Redesigning a minibinder against a Cetobacterium DUF4402 protein

The target is a DUF4402 domain-containing protein from Cetobacterium, and the sequence used here may be just one domain of it. The site in question is a stretch of beta strands together with the loops beside them.

Target sequence: MKKILIFSFLLAATSISYSALENSAVESTMNITATIIKPLTVQVDGALDFGNILASSTSHAYSSFTVKGEENAKVKISFDNLSSDGSSFTVPIYSNNKDFFNITFNCTAKNNPGNLLNHTNNTIILTDGGENTLSIAATAQPRKDQTPGKYTGQITMRATYE

The starting design, a minibinder of 71 residues: MKRYYADIFEIDVLNDDVDVIGIFVEGEEKDGKVYYILGIVYKKNGKLKAVEIDIETDKNTKKVTLKVKLN

Structure prediction before any mutation:
């Protein structure tokens, strides 16, 4: 072929070095792997609604979050308004009439419903089907002098793969 | 029937048509007694539900077994 004759002629002056380079060629293989995992999603399963409550009374409300993602993956859970020293979280709720009070809440994962999540126990496992449900139990105790009216606030949960 | 554990409680949920999501225990000790509030969060027929159960013990009680049917 014309290309081979051209390479042979050009390499006549460098044929020893080109043949030596060609005969001294080495190779090695690096395997490449990658795993694509499911993205995390978080669904709020219902509002945390205390309904109509009385000042100086203690009331409870319940709700849940559902986390979905890669089956059997470990997921770290955190809440924004955490100032807990233990196993409870505190969230302020506000009236339009410039008053507020704090609610507290506890959180537990479905696969261990008696075990409270906190700032050190904050990892869950996405069981069969790649999900876990986190229960929320909240307590409200408005002051004796709490301003009547509607109070609102928010709980924000973050989930990340570990 | 499934058995769950929370604080001093062993809780037997007798019906199989529920999905227990969380169990919560609060207790207040007064005059040698403990006044517990036991909250159970569950799903039944795709609906989120909760029940509260009030339980009084003496302060030396270390274990209570409950049998419940969640409606």
């Amino acid at each position: 072929m014309k290309k081979i004759l051209i390479f042979s002629f050009l390499l006549a002056a460098t044929s020893i070095s080109y043949s030596a380079l060609e005969n001294s060629a080495v190779e090695s293989t690096m395997n490449i792997t990658a795993t694509i995992i499911k993205p995390l999603t978080v669904q709020v399963d219902g509002a945390l609604d205390f309904g109509n409550i009385l000042a100086s009374s203690t009331s409870h409300a319940y709700s849940s979050f559902t986390v979905k993602g890669e089956e059997n993956a470990k997921v770290k859970i955190s809440f924004d308004n955490l100032s807990s020293d233990g196993s409870s979280f505190t969230v302020p709720i506000y009236s339009n009439n410039k008053d507020f009070f704090n609610i507290t809440f506890n959180c537990t994962a479905k696969n261990n419903p008696g075990n409270l999540l906190n700032h050190t126990n904050n990892t869950i496992i996405l069981t069969d089907g790649g999900e876990n449900t986190l229960s929320i139990a909240a307590t409200a105790q408005p002051r004796k002098d709490q301003t009547p009216g509607k109070y609102t606030g928010q709980i924000t949960m973050r989930a990340t793969y570990e | 029937m499934k058995r769950y554990y929370a604080d001093i409680f062993e809780i037997d949920v007798l019906n199989d048509d529920v999905d227990v999501i969380g169990i919560f225990v609060e207790g207040e000790e007064k005059d040698g007694k403990v006044y517990y509030i036991l909250g159970i969060v569950y799903k039944k027929n795709g609906k989120l539900k909760a029940v509260e159960i009030d339980i009084e013990t003496d302060k030396n009680t270390k274990k209570v077994t409950l049998k419940v049917k969640l409606n």

All structures and outcomes here are computed predictions, and none has been tested at the bench. Each variant is built on the best design so far, which I call the template, and is compared with it. Edits always refer to the binder. The first template is the starting design, which the model cannot place on the target with any confidence.

The first variant combines I21H and E26D on binder strand 3 with E52D on strand 5, and its predicted affinity, set against the template, comes out behind. An imidazole replaces a branched hydrocarbon and two acidic side chains each lose a methylene. Neither design docks reliably, so there are no contacts to explain the loss.

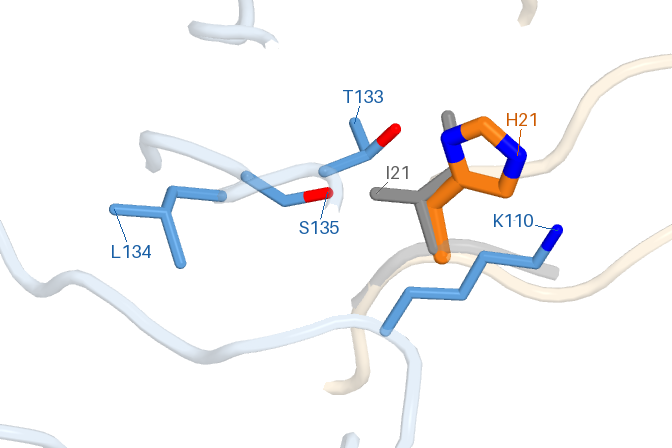
The I21H edit near target K110, T133 and S135, with the old side chain in gray, the new one in orange and target residues in blue. Dashes in these pictures mark polar contacts in a single prediction; the discussion ignores those that don't recur across predictions.

Per the model, F24H on strand 3, together with V41Y and K43H on strand 4, probably lowers affinity for the target. All three positions receive rings with polar atoms. The binding mode remains unresolved, and the blame cannot be divided among the edits.

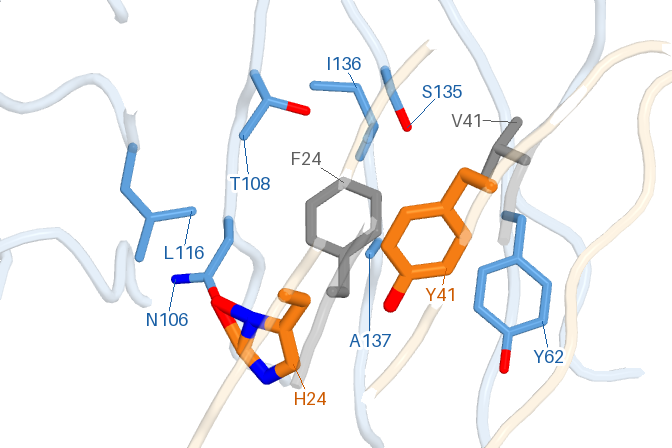
F24H and V41Y, with target residues including Y62, N106, T108 and S135.

Once I23N is introduced on strand 3, the design becomes a weaker binder in the prediction. Asparagine suits a beta strand less well than isoleucine and offers less nonpolar surface. Either could matter, but without a trustworthy complex that is conjecture.

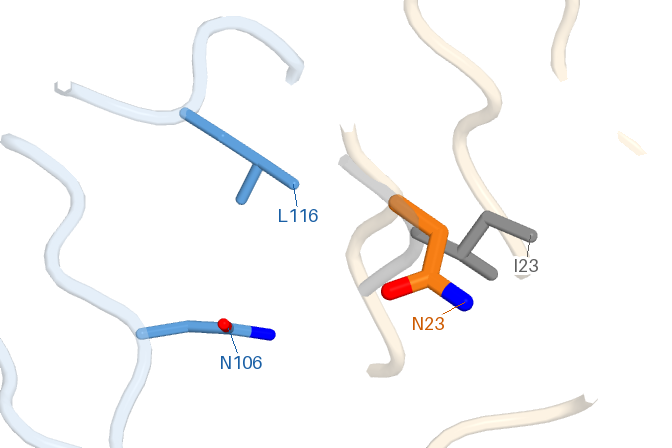
I23N beside target N106 and L116, with the old binder superposed on the new pose.

The short version for G22V and F24N on strand 3 with E52H on strand 5: likely worse binding. This variant adds bulk at a glycine, removes a phenyl ring and drops a negative charge all at once. It too has no settled position on the target, and the starting design remains the template.

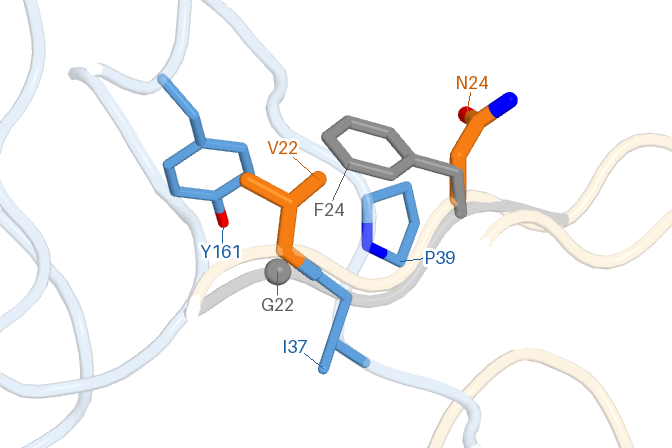
F24N and G22V with target I37, P39 and Y161, the old binder overlaid on the new pose.

With I21S in place on strand 3, predicted binding rises sharply, and there is now a well-defined complex to read. Binder S21 lies against target K110 and T133 and hydrogen bonds to target S135 through both its backbone and its side chain. My inference is that a small hydroxyl-bearing residue fits this polar spot, where isoleucine has no side-chain hydrogen bond to offer and histidine may be too bulky. I21S is carried forward in the new template.

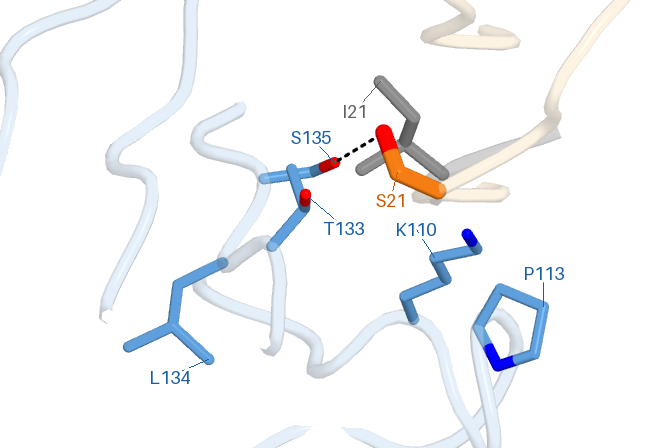
I21S among target K110, P113, T133 and S135.

The modelled affinity of the A50L variant comes out far behind that of the template. Binder A50, on strand 5, rests its methyl group against target Y62, and with leucine there the model can no longer place the binder. Extra hydrophobic surface next to a tyrosine can be useful, but here the chains probably approach too closely to admit it.

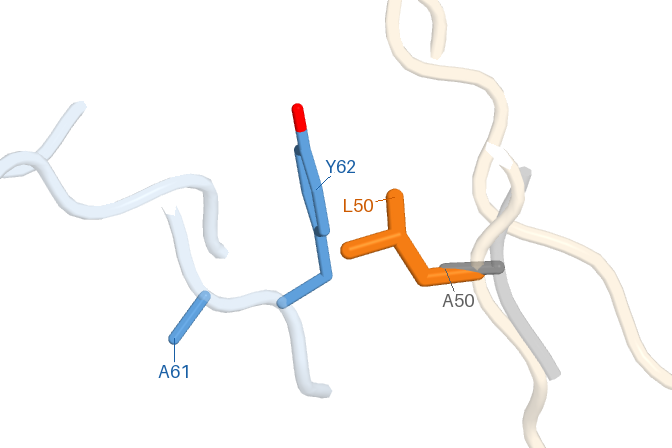
A50L beside target A61 and Y62, with the variant superposed on the template's pose.

According to the model, G22Y probably lowers affinity a great deal. In the template, binder G22 on strand 3 makes a backbone hydrogen bond to target S135, whereas the variant has no dependable binding mode. Having no side chain, glycine lets a backbone come right up to another surface, and a phenol ring would plausibly hold it off.

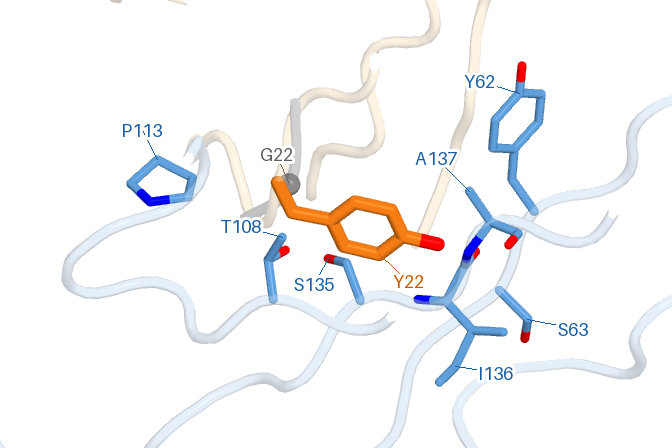
G22Y overlaid on the template's pose, near target Y62, T108, P113 and S135.

Once Y4W on strand 1 and L48E and E52M on strand 5 are introduced, the design is predicted to be a much weaker binder. The defined complex disappears. Beforehand, binder Y4 leans on target P113, binder L48 lies against target D45 and S63, and binder E52 touches target H60 while hydrogen bonding to target Y62. A new carboxylate beside D45 is an obvious suspect, but methionine also gives up the carboxylate that serves Y62, and tryptophan enlarges the ring at the proline. No single edit can be blamed.

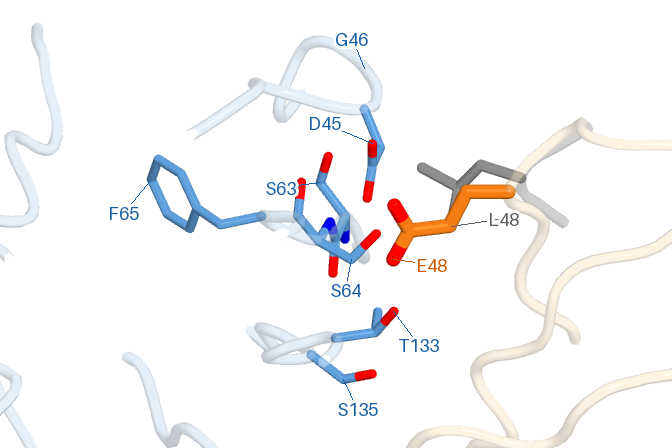
L48E near target D45, S63 and S64, shown in the template's pose.

For F24Y, the short version is that binding is likely much worse. Binder F24 is broadly enclosed by target N106, C107, T108, L116, S135, I136 and A137, and adding a single hydroxyl leaves the docking uncertain. There may be no room beyond the tip of the ring, or the hydroxyl may be buried without a partner.

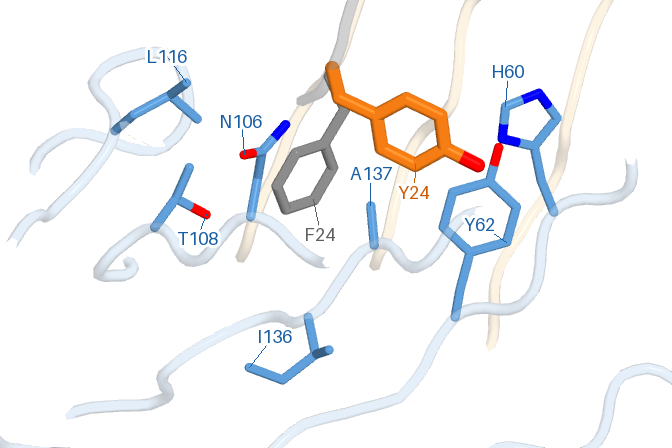
F24Y superposed on the template's pose, with target residues including N106, T108, L116 and A137.

With E26F, V41T and E52D in place, on strands 3, 4 and 5 respectively, computed binding rises. Binder position 26 trades a hydrogen bond to target T139 for ring contact with target H60 and A137. Threonine at binder position 41 has nearly the shape of valine and stays against target Y62, but turns a simple contact with target S135 into a hydrogen bond. Binder D52 keeps the hydrogen bond to Y62 and now lies against that residue instead of H60.

Nearby, binder F24 gains contact with target Y62 and binder L48 with target S64, while binder K43 loses its close packing against target D45. This comparison alone cannot say which edit supplies the gain, and all three join I21S in the template.

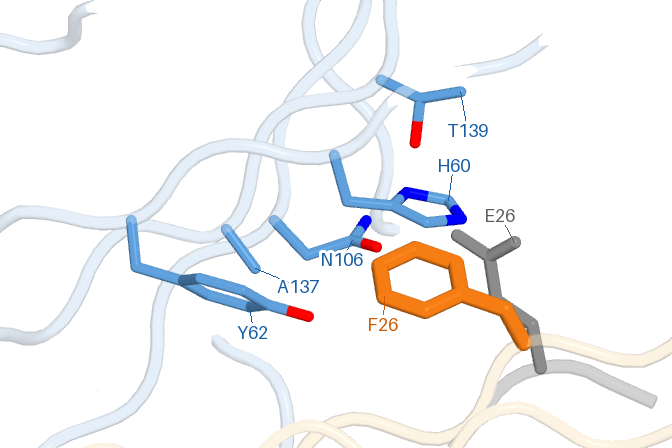
E26F with target H60, Y62, A137 and T139.

Set against this template, the predicted affinity of the Y4R variant comes out far behind. Binder Y4 sits against P113 in a target loop, and with arginine the model finds no convincing placement. Aromatic rings pair well with proline, and a flexible, charged side chain is probably a poor substitute for that flat face.

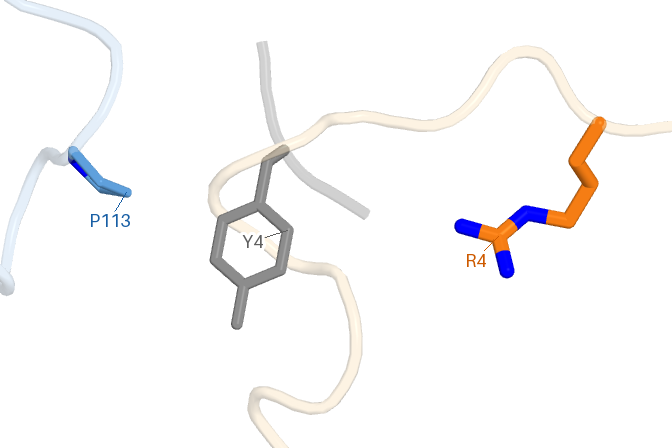
Y4R and target P113, with the variant overlaid on the template's pose.

Per the model, the combination of I23M, F26L and D52V probably cuts affinity severely. In the template, binder I23 touches target P113 and shares a main-chain hydrogen bond with it, binder F26 covers target H60 and A137, and binder D52 hydrogen bonds to target Y62. The variant gives up a beta-branched residue, an aromatic ring and a hydrogen bond acceptor together. It yields no reliable complex, so their separate costs are unknown.

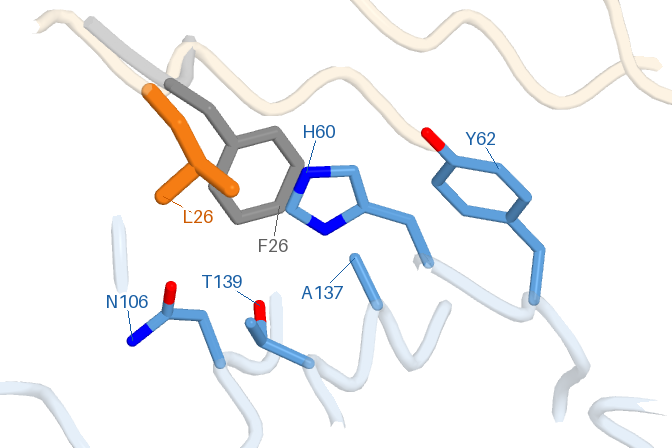
F26L in the template's pose, near target H60, Y62, A137 and T139.

Once G22L is introduced, the design is expected to bind far more weakly. In the current template, binder G22 only grazes target T108, P113 and S135, which might look like a gap worth filling. Yet leucine unsettles the docking just as tyrosine did. Valine was also part of an earlier losing variant, so the simplest reading is that this position has no room for a substantial side chain.

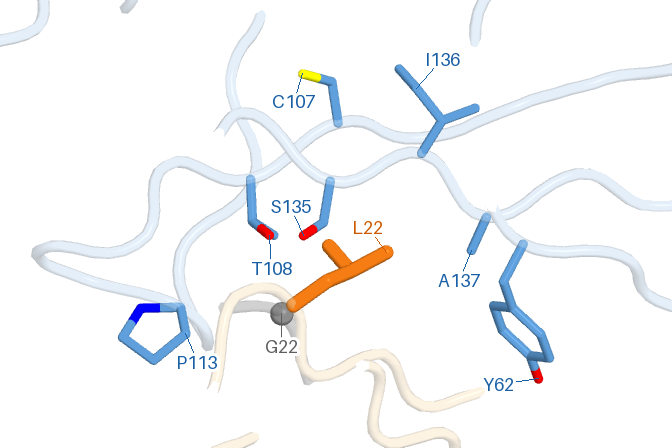
G22L superposed on the template's pose, among target residues including T108, P113 and S135.

In short, A6Y on strand 1 likely means worse binding. Binder A6 hardly reaches target G114, and tyrosine does make proper contact there. However, binder Y4 and I23 both lose their hold on target P113, including the main-chain hydrogen bond from I23. The larger residue seems to prop the binder away from this loop, gaining a contact at the expense of more useful ones.

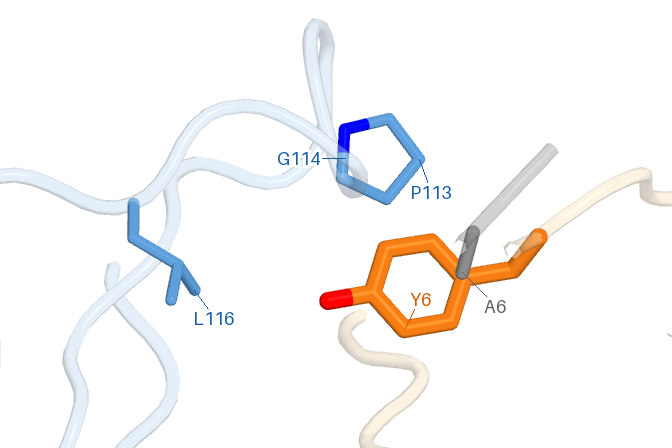
A6Y beside target P113, G114 and L116.

With V20E in place on strand 3, modelled binding falls steeply. Binder V20 only brushes target K110, and although a glutamate could in principle pair with that lysine, the variant cannot be placed with confidence. So slight a contact does not explain the loss. Valine may be supporting the binder's own strand, right beside S21.

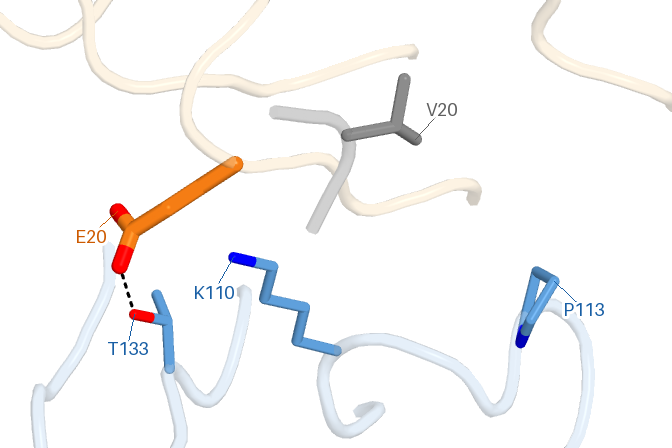
V20E near target K110, P113 and T133, overlaid on the template's pose.

The computed affinity of the variant carrying F24N alone comes out about even with the template. Asparagine gives up most of the ring's broad contact, keeping target A137 and adding a hydrogen bond to target N106. Binder V20 gains contact with target P113, binder D19 loses its salt bridge to target K110, and binder T41 loses its interactions with target Y62 and S135.

The contacts alone would suggest a loss, though the new hydrogen bond may compensate. Taken with F24Y, this suggests that position 24 tolerates a smaller polar group much better than a longer ring. The template keeps phenylalanine.

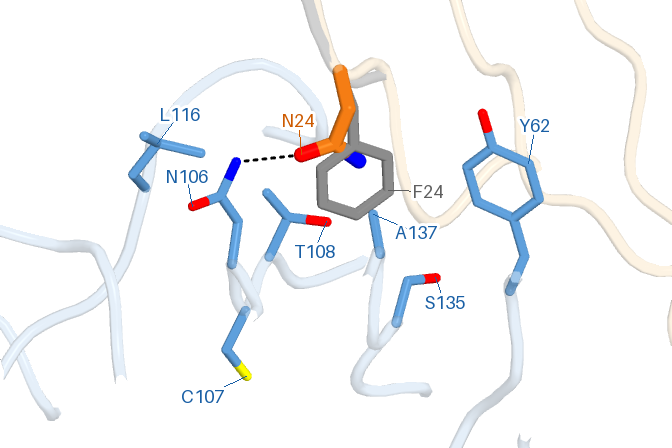
F24N with target residues including Y62, N106, T108 and A137.

By the model's account, A50K probably lowers affinity by a wide margin. Lysine still touches target Y62 and binder V20 picks up target P113, but binder F24 loses contact with target C107 and the salt bridge from binder K43 to target D45 breaks. Since leucine also fared badly here, size is a likelier cause than charge, with the longer side chain perhaps shifting the binder on the target.

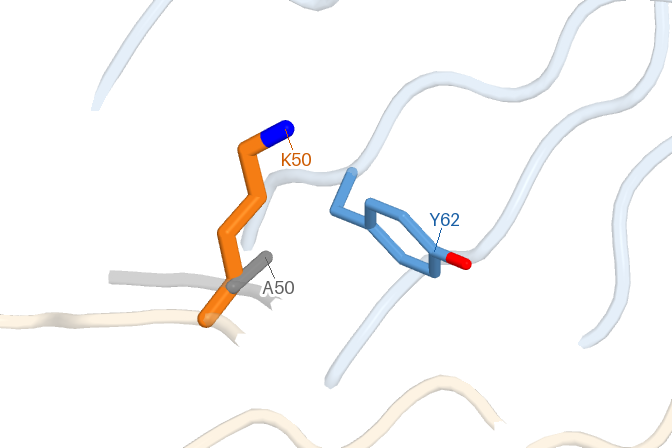
A50K next to target Y62.

Once D52E is introduced, restoring the original glutamate, the design becomes a tighter binder in the prediction. Both acids lie against target Y62 and hydrogen bond to it, so the contacts do not distinguish them, though the extra methylene may allow a more relaxed geometry. The result also implies that the earlier gain came from E26F, V41T or both, in spite of E52D. Glutamate goes back into the template.

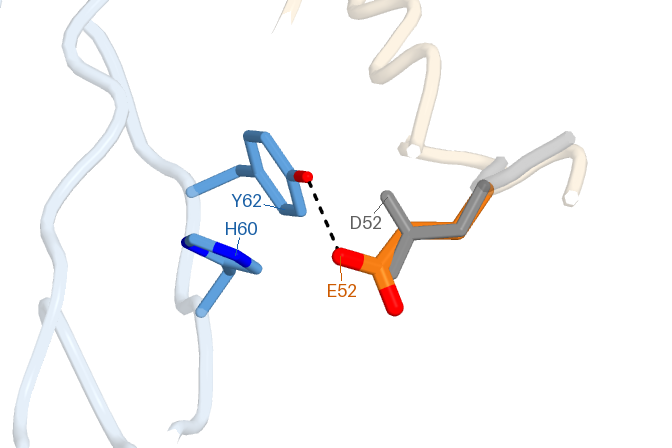
D52E with target H60 and Y62.

The short version for S21T: likely no real change in binding. Threonine keeps the contacts with target K110 and T133 and the backbone and side-chain hydrogen bonds to target S135, although a backbone hydrogen bond that serine makes to target T108 in this template is absent. That fits the idea that the position needs a small residue with a hydroxyl. Serine stays.

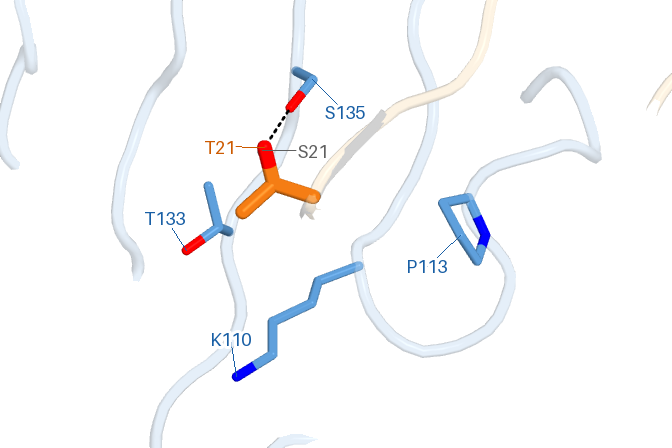
S21T among target K110, P113, T133 and S135.

The best design overall carries I21S, E26F and V41T. It has a confidently modelled interface and is predicted to bind far better than the starting design.

Final sequence: MKRYYADIFEIDVLNDDVDVSGIFVFGEEKDGKVYYILGITYKKNGKLKAVEIDIETDKNTKKVTLKVKLN

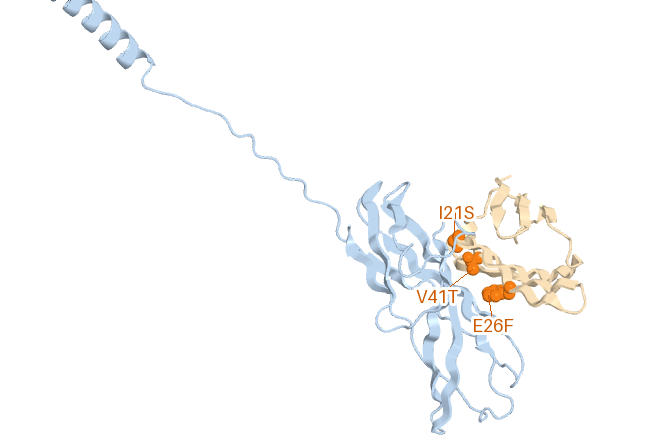
The whole final complex, with the target in pale blue, the binder in pale orange and the side chains that differ from the start as orange spheres.

What the predictions favor against this target is a sheet that lies close to the surface, with binder strand 3 carrying much of the interface. Position 21 wants serine or threonine to hydrogen bond with target S135, and position 22 is best left as glycine. Phenylalanine at binder position 24 spans the patch around target Y62, N106, T108 and A137, where asparagine does about as well and tyrosine does much worse. Binder F26, over target H60 and A137, and binder T41, between target Y62 and S135, are favored as a pair, their individual contributions untested.

Around that core, the predictions favor keeping binder Y4 and I23 against target P113, and meeting target Y62 with a small alanine at binder position 50 and glutamate in preference to aspartate at 52. The best design also has salt bridges from binder D19 to target K110 and from binder K43 to target D45, with K43 hydrogen bonding to target T66 as well. Binder I37 rests on target H60, and binder L48 on target D45, S63 and S64. The changes to avoid, by these predictions, are added bulk at binder positions 6, 22 and 50, and charged replacements such as Y4R and V20E. A residue that makes little contact here is not necessarily a free place to build.